The starting design is a 92-residue minibinder of three helices, set against a DUF1007 family protein from Alcaligenaceae. Every structure and every effect on binding described here is predicted by computation, not measured.

Target sequence: MQGVLQRVQNWGKWLSACLRRKGLMCVVLSMLPFTVQSHPHVWIYVETSFLMSADGYVTAIEQHWNYDNLLTDVLLDDLMREASGEALDLEAWAQETLNKLEPLNYFLRVQSGETILALGDVVQFSGDLRDDELHLRFTVLLQQPIKMATSDLQLAVFDPSFYIEIQQHPEIPPRIQGDSALECAVRLQYPEPTTEDFLKAAAIDSGLEVGPQFGALFAETVHVHCE

Starting binder sequence: EIEEIFETYIEAFEEAAEIFTDILESGDASDDDFIELFEIAMDPYKEFRKAVDKIIDSNDSSYYEAHEYLKQFRHSLFAFASLFKKFKKKRR

The predicted pose of the binder on its target:
């Protein structure tokens, strides 16, 4: 106990007064004065389903992406300009979005052990606008179904450039869809970024070039294990 | 119990961040000073993560609540990192 707080408390005696605050937003956020430099982290919440066959194979991954309101506003401005007063075509938006995501592996990294698993076709998709936020749904096949009785499965969903922060939905955990005889567990592993990682992320707006997988350092990893 | 643990460590972070912001505004900090200050500000976050990991290892039903608080803490760290960049830029 004492060693845990001692480094923080070396700054003086007034720390005790601050420990009594409840329900307050982070002071750092309230101390961000009107910076016009905004690389605001825009967010996507992801709901993930692993589609499992009766024979115990994961065959596909289903994704539901909920874009935050800031990212939605930017994208809607573009869509309304392109629509030129006509109704929004959200199916066309979803198709175009998936076309742009395909060379980026749809922001998915799927692994079994050390082996990265290739994705196949998107077999189902939709776009929707709900509560002033864009929603993208898609189901993508694994190129080769994976037998879960003998393999572990890992999924990370991230923007490699870390312009968009992508997170698993805080209230709708990753899950398996489909019945099999296997007993499966799904676990979420949180990222462990370093001080250097946080400082590099803050420097991206200033033109710092980061590695092609920089976003992975901040990605949550979904683990699926069956027996 | 995760909310109380979060409140304890986020308040410790906020305290450190306020003090470090004053130091950064003084203009006397070197680049190494900035990194050291952020490393110290990371300590509450690291300790919160350890506390959450212990709860998850015991199969506490608070597992998904912890996810939301970890996110909030990371966002506060990103906000502080952005301040660091702002003050480094001003020194030039």

The binder's third helix supplies most of the interface. Its His67 and Leu70 lie on target Tyr190, while its Leu77, Phe78 and Ala81 gather around target Phe198, joined by Phe38 and Met42 from the second helix. Binder Arg49, Arg74 and Lys85 form salt bridges with target Glu192, Glu220 and Asp205, respectively, and the first helix rests against target Trp11, Trp14 and Cys18. Each step makes one or more substitutions in the binder and is compared with the parent sequence, the best design up to that point.

The first step, M42W, is expected to reduce affinity sharply. Binder Met42, in the second helix, packs against target Phe198, but the tryptophan variant cannot be placed on the target with confidence. A rigid indole may be too bulky for a space that a flexible methionine can fit. The starting design remains the parent sequence.

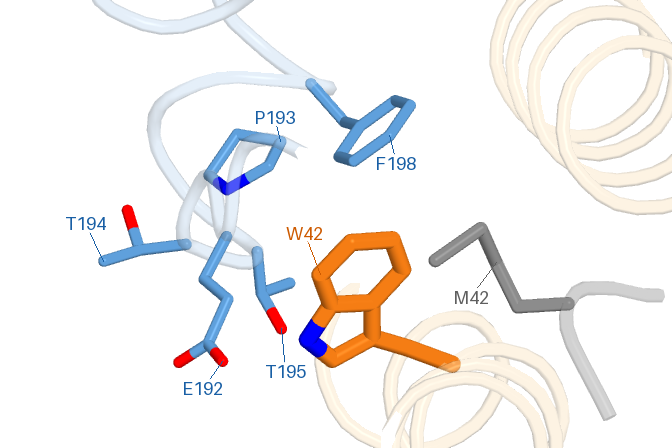
M42W near target Thr194, Thr195 and Phe198, with the old side chain in gray, the new one in orange and target residues in blue. Each close-up shows one of several predicted models, with close polar atoms joined by dashes; a bond that most other predictions lack is treated as absent in the text.

K85I is expected to enhance affinity greatly. Near the end of the binder's third helix, the lysine's salt bridge to target Asp205 gives way to isoleucine packing on target Ala202 and Ala203, and the binder shifts. Covering these small nonpolar side chains is plausibly worth more than an ion pair that must compete with water. This variant becomes the parent sequence.

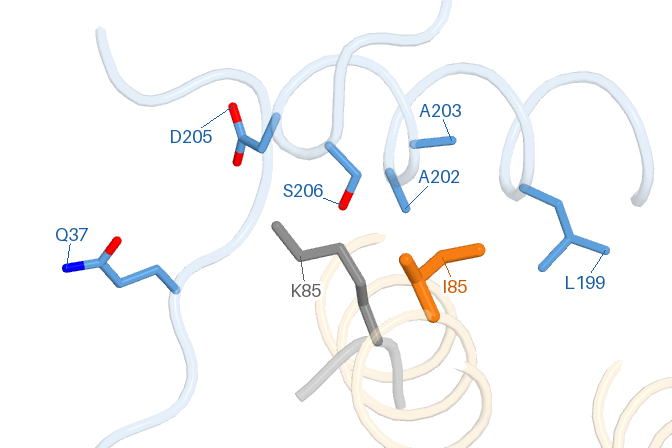
K85I with target Ala202, Ala203, Asp205 and Ser206.

F78M leaves predicted affinity about where it was. Binder Phe78 sits among target Pro40, Phe162, Phe198, Ala201 and Phe218. Methionine lets go of Pro40 and Phe162 but keeps the others and reaches target Ala202, suggesting that this hydrophobic pocket does not strictly require a ring. The substitution is not retained.

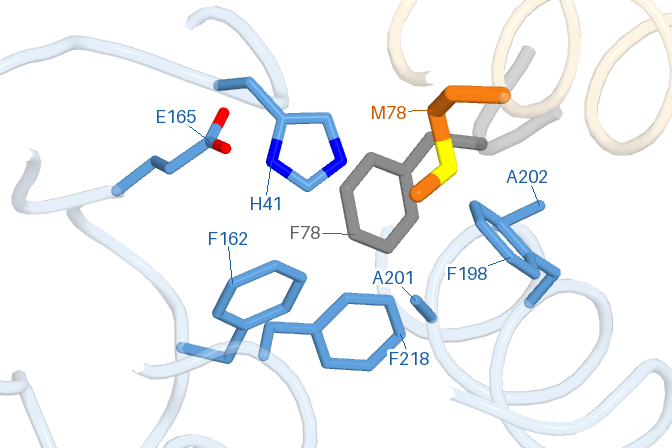
F78M with target Phe162, Phe198, Ala201, Ala202 and Phe218.

A large reduction in affinity is expected from I19W+F38Y+H67Q, which is discarded. Binder His67 hydrogen-bonds to target Tyr190 and the backbone of target Gln168; glutamine still packs in this region but makes neither bond. In the binder's first helix, position 19 moves from target Val8 to Trp11, while the new Tyr38 keeps the phenylalanine's contacts with target Thr195 and Phe198. The lost hydrogen bonds are a plausible cause, though the three effects cannot be separated.

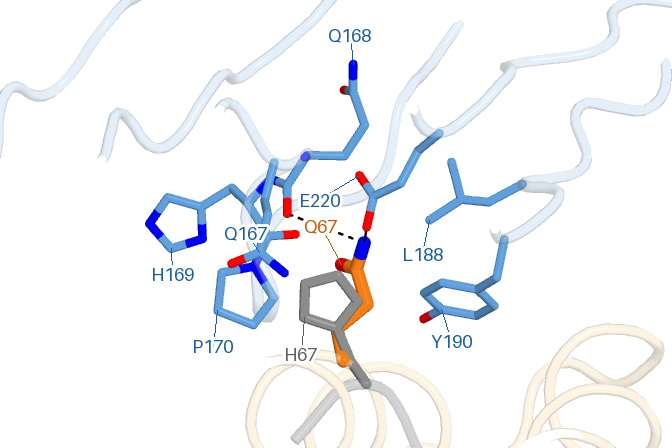
H67Q with target Gln168, Pro170, Leu188 and Tyr190.

With E18D+Y64T, no appreciable change in affinity is expected. The shorter acid at binder position 18 loses its contact with target Trp11. At the start of the third helix, threonine gives up the tyrosine's packing on target Glu171, stays on target Pro170 and adds a hydrogen bond to that residue's backbone. Losses and gains may offset each other, and the parent sequence stands.

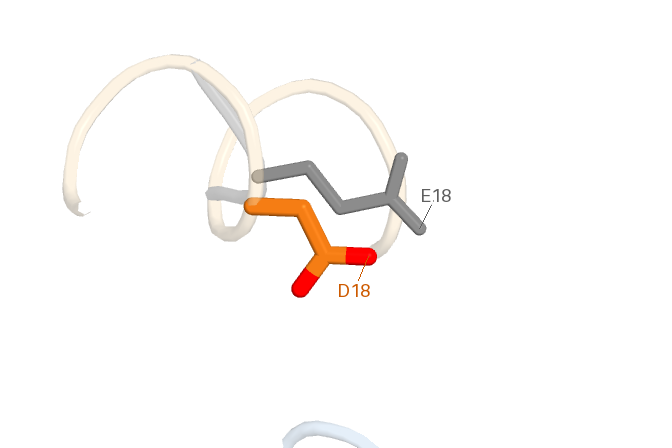
E18D, with the old binder laid onto the new pose and no target residue near enough to draw.

H67R+L70D+A81G is expected to reduce affinity severely. Binder Arg67 keeps the backbone bond to target Gln168 and pairs with target Glu220, but leaves target Pro170 and Tyr190. Binder Asp70 replaces leucine's packing on Tyr190 with a hydrogen bond, and Gly81 loses alanine's contact with target Phe198 and Leu199. The new polar contacts probably cannot repay the lost nonpolar packing, and glycine may also loosen the helix. None of these is kept.

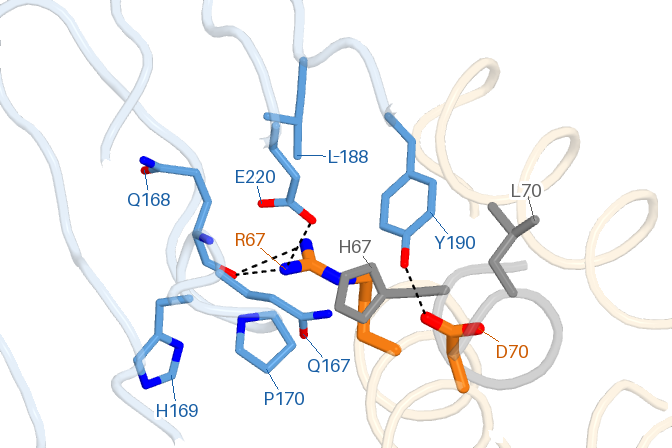
H67R+L70D with target Gln168, Pro170, Tyr190 and Glu220.

For L77K+A79P, the expected reduction in affinity is large, and no reliable pose emerges. In the parent sequence, binder Leu77 lies on target Phe198 and binder Ala79 only grazes target Ser38. Lysine would bring a charge to a hydrophobic contact, and proline would interrupt the backbone hydrogen bonding of the third helix. Either could be responsible, and both are dropped.

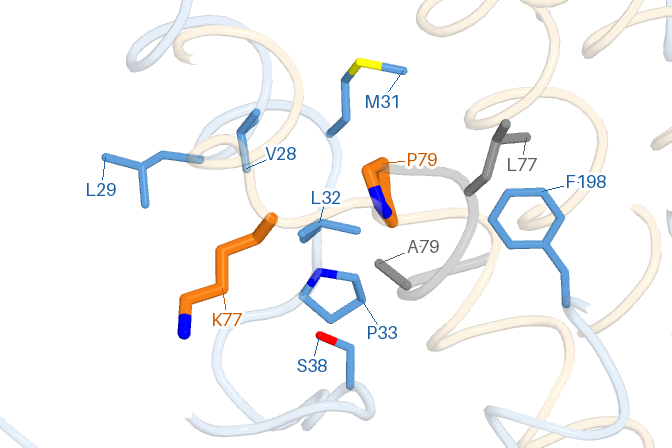
L77K+A79P laid onto the earlier design's pose, with target Leu32, Ser38 and Phe198.

L70V is expected to reduce affinity. Valine, like leucine, packs on target Tyr190, but the pose shifts: binder Arg49 stops packing on target Glu192 and binder Ala81 leaves target Leu199, while binder Met42 gains target Thr195. The cost in this sequence may come from that rearrangement, since the local contact survives. The parent sequence keeps its leucine.

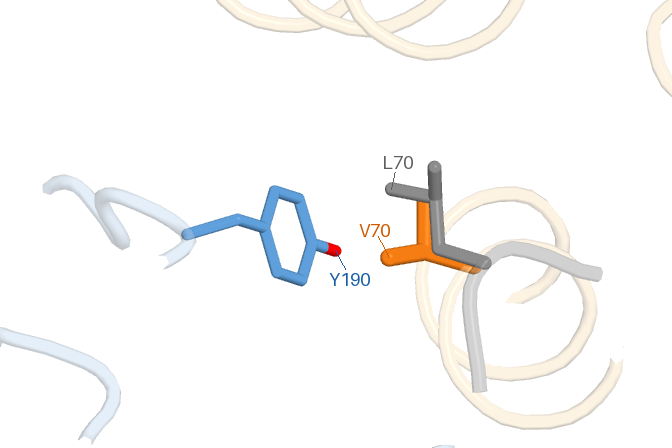
L70V beside target Tyr190, with the old binder laid onto the new pose.

Predicted affinity is essentially unchanged by E14W+R49Y+F78Y. Binder Tyr49 preserves the arginine's packing on target Tyr190 and Glu192 and adds a bond to the Tyr190 backbone. Binder Tyr78 occupies much the same pocket as phenylalanine, with a new hydrogen bond to target Glu165. Against these gains, binder position 14 exchanges packing on target Leu15 for a glancing contact with target Leu32, and binder His75 loses target Trp43. The set is not carried forward.

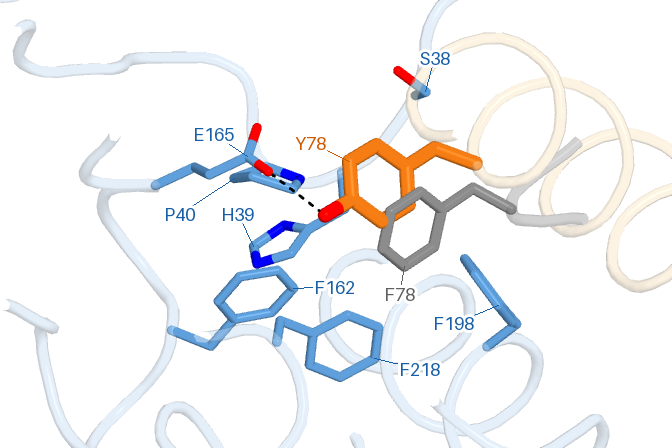
F78Y with target Pro40, Phe162, Glu165, Phe198 and Phe218.

D53E+Y64T is expected to enhance affinity. In the second helix, binder Asp53 sits close to the like charge of target Glu192; the longer glutamate packs on target Tyr190 and hydrogen-bonds to its backbone. Binder Thr64 again bonds to the backbone of target Pro170. As the pose shifts, binder Asp43 pairs with target Arg7 and binder Lys89 bonds to target Ser206. Because Y64T brought no net gain alongside E18D, D53E is the likelier contributor, but it is not tested alone. Both enter the parent sequence.

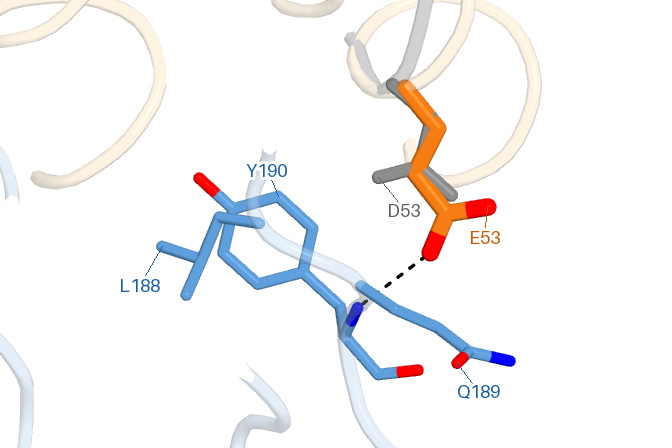
D53E with target Leu188, Gln189 and Tyr190, the old binder laid onto the new pose.

E47K+L70V+K89E is expected to be roughly neutral for affinity. Binder position 47 has no lasting target contact with either charge, Val70 still lies on target Tyr190, and Glu89 hydrogen-bonds to target Ser206 as lysine did. Nearby, binder Arg74 exchanges a bond to target Gln167 for contacts with target Phe198 and Glu220. The earlier cost of L70V is not apparent here, so it may depend on the surrounding sequence. The parent sequence is unchanged.

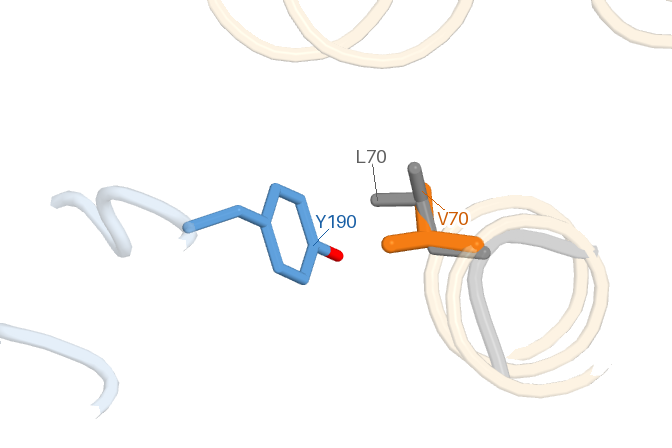
L70V and target Tyr190, with the old binder laid onto the new pose.

A reduction in affinity is expected for E18D+E39D+P44A, which is set aside. Binder positions 18 and 44 make no lasting target contact before or after. In the second helix, Asp39 gains a hydrogen bond to target Thr195, which the glutamate only brushed. The pose shifts, but the contacts do not explain the decline.

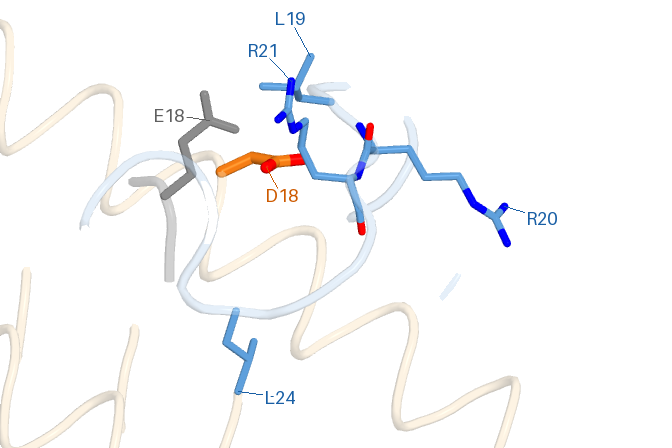
E18D with target Leu19, Arg20, Arg21 and Leu24.

R49K has little effect on predicted affinity. Lysine keeps the arginine's packing on target Tyr190 and Glu192, adds target Pro191 and forms a salt bridge with Glu192. Elsewhere, binder Asp43 loses target Arg7 and binder Arg74 switches from target Glu165 to Glu220. Either long, basic side chain appears to suit position 49, and arginine stays.

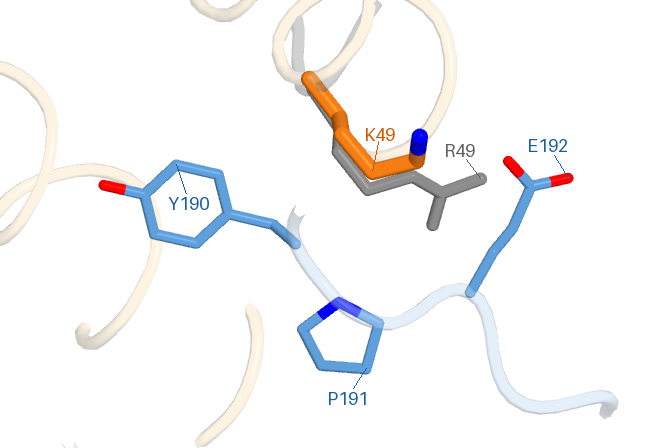
R49K with target Tyr190, Pro191 and Glu192, the old binder laid onto the new pose.

Y9M is expected to reduce affinity. Binder Tyr9 has no persistent target contact, and methionine only skims target Leu19. The first helix gains contacts with target Ser16, Leu19 and Lys22, while binder Asp43, Arg74 and Lys89 lose their bonds to target Arg7, Gln167 and Ser206, respectively. The effect is probably indirect, perhaps through the packing of the binder's own helices. Tyrosine is retained.

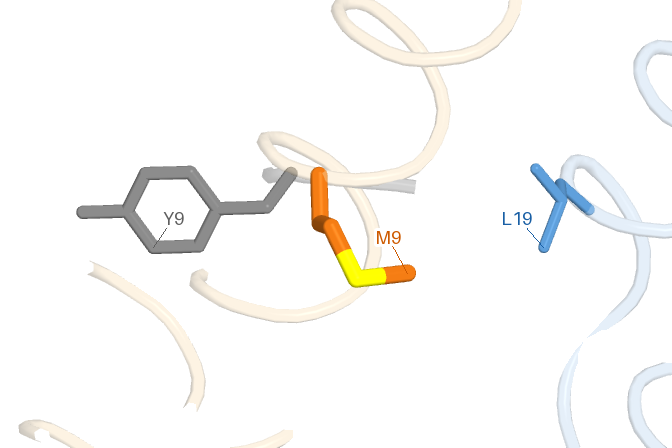
Y9M near target Leu19, with the old binder laid onto the new pose.

With L70V+R74Q+K86R, affinity is expected to be enhanced. Binder Val70 stays on target Tyr190. Binder Gln74 gives up the arginine's salt bridge to target Glu165 and hydrogen bond to target Gln167, keeping only light contacts. Binder Arg86 bonds to the backbone of target Gln37, where lysine had no stable partner, and the shifted pose lets binder Ser58 bond to the backbone of target Pro174. These backbone bonds may outweigh the losses, but no single substitution can be credited. All three join the parent sequence.

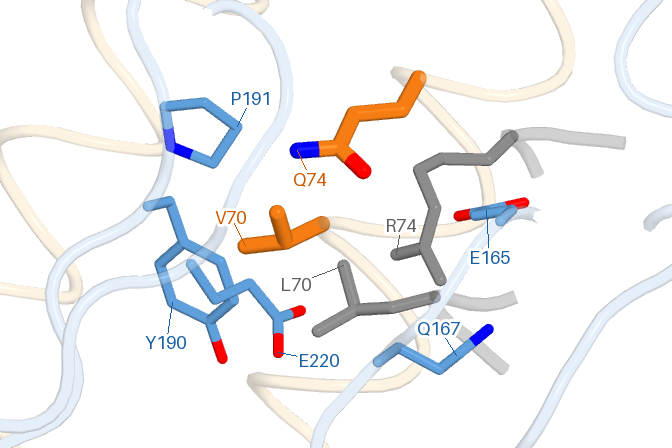
R74Q+L70V with target Glu165, Gln167, Tyr190 and Pro191.

F38L+A79F is expected to reduce affinity. Binder Leu38 keeps target Thr195 but trades target Phe198 for Leu199, and the much larger Phe79 packs on target Leu32 where alanine touched target Val36. Binder His75 also stops packing on target Glu165. Lost aromatic contact or added bulk could account for the result, and neither substitution is adopted.

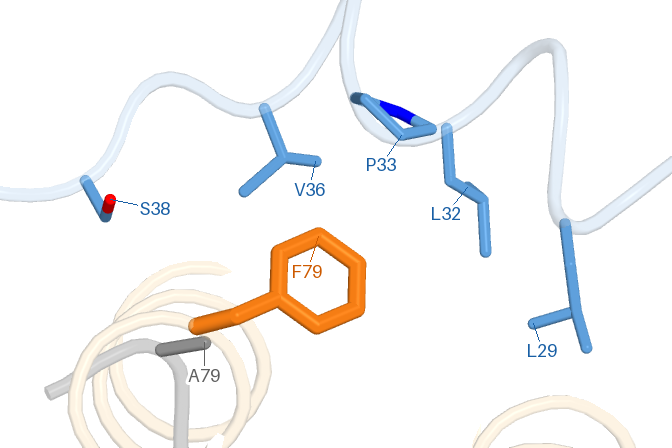
A79F with target Leu32, Val36 and Ser38.

The best design overall carries D53E+Y64T+L70V+R74Q+K85I+K86R. Its modelled interface is confident, and it is expected to have much higher affinity than the starting design.

Final binder sequence: EIEEIFETYIEAFEEAAEIFTDILESGDASDDDFIELFEIAMDPYKEFRKAVEKIIDSNDSSYTEAHEYVKQFQHSLFAFASLFIRFKKKRR

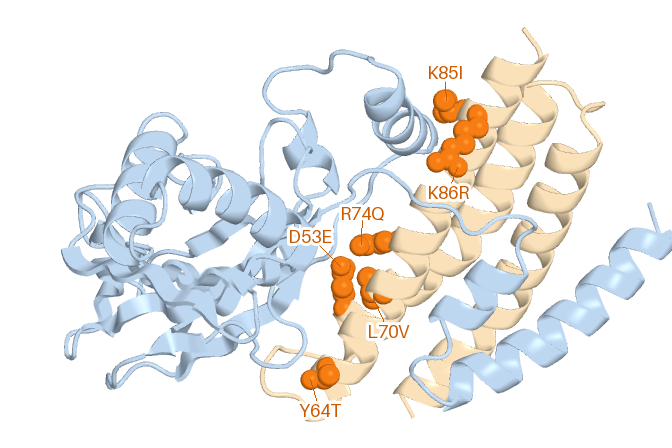
The whole final complex, with the target in pale blue, the binder in pale orange and side chains that differ from the start as orange spheres.

The predictions favor a binder that covers the target helix from Thr195 to Ala203 with well-fitted nonpolar side chains. Binder Phe38, Met42, Leu77 and Ala81 surround target Phe198, and isoleucine at binder position 85, in place of lysine, gives the clearest individual gain. Binder position 78 suits a large hydrophobic residue: phenylalanine, methionine or, in the one combination tried, tyrosine.

Around target Pro170 and Tyr190, the predictions favor packing combined with hydrogen bonds, often to the backbone, as made by binder Glu53, Tyr63, Thr64 and His67. Binder position 70 is best kept aliphatic, with the choice of leucine or valine depending on context, and position 49 accepts a long side chain beside target Glu192. Binder Arg86 adds a backbone bond at target Gln37, whereas the starting salt bridges from positions 74 and 85 appear dispensable.

The predictions disfavor tryptophan at binder position 42 and methionine at position 9. On evidence from combined substitutions only, they also argue against replacing binder His67 or Phe38, placing a charge at position 70 or 77, introducing proline or a bulky ring at position 79, and using glycine at position 81.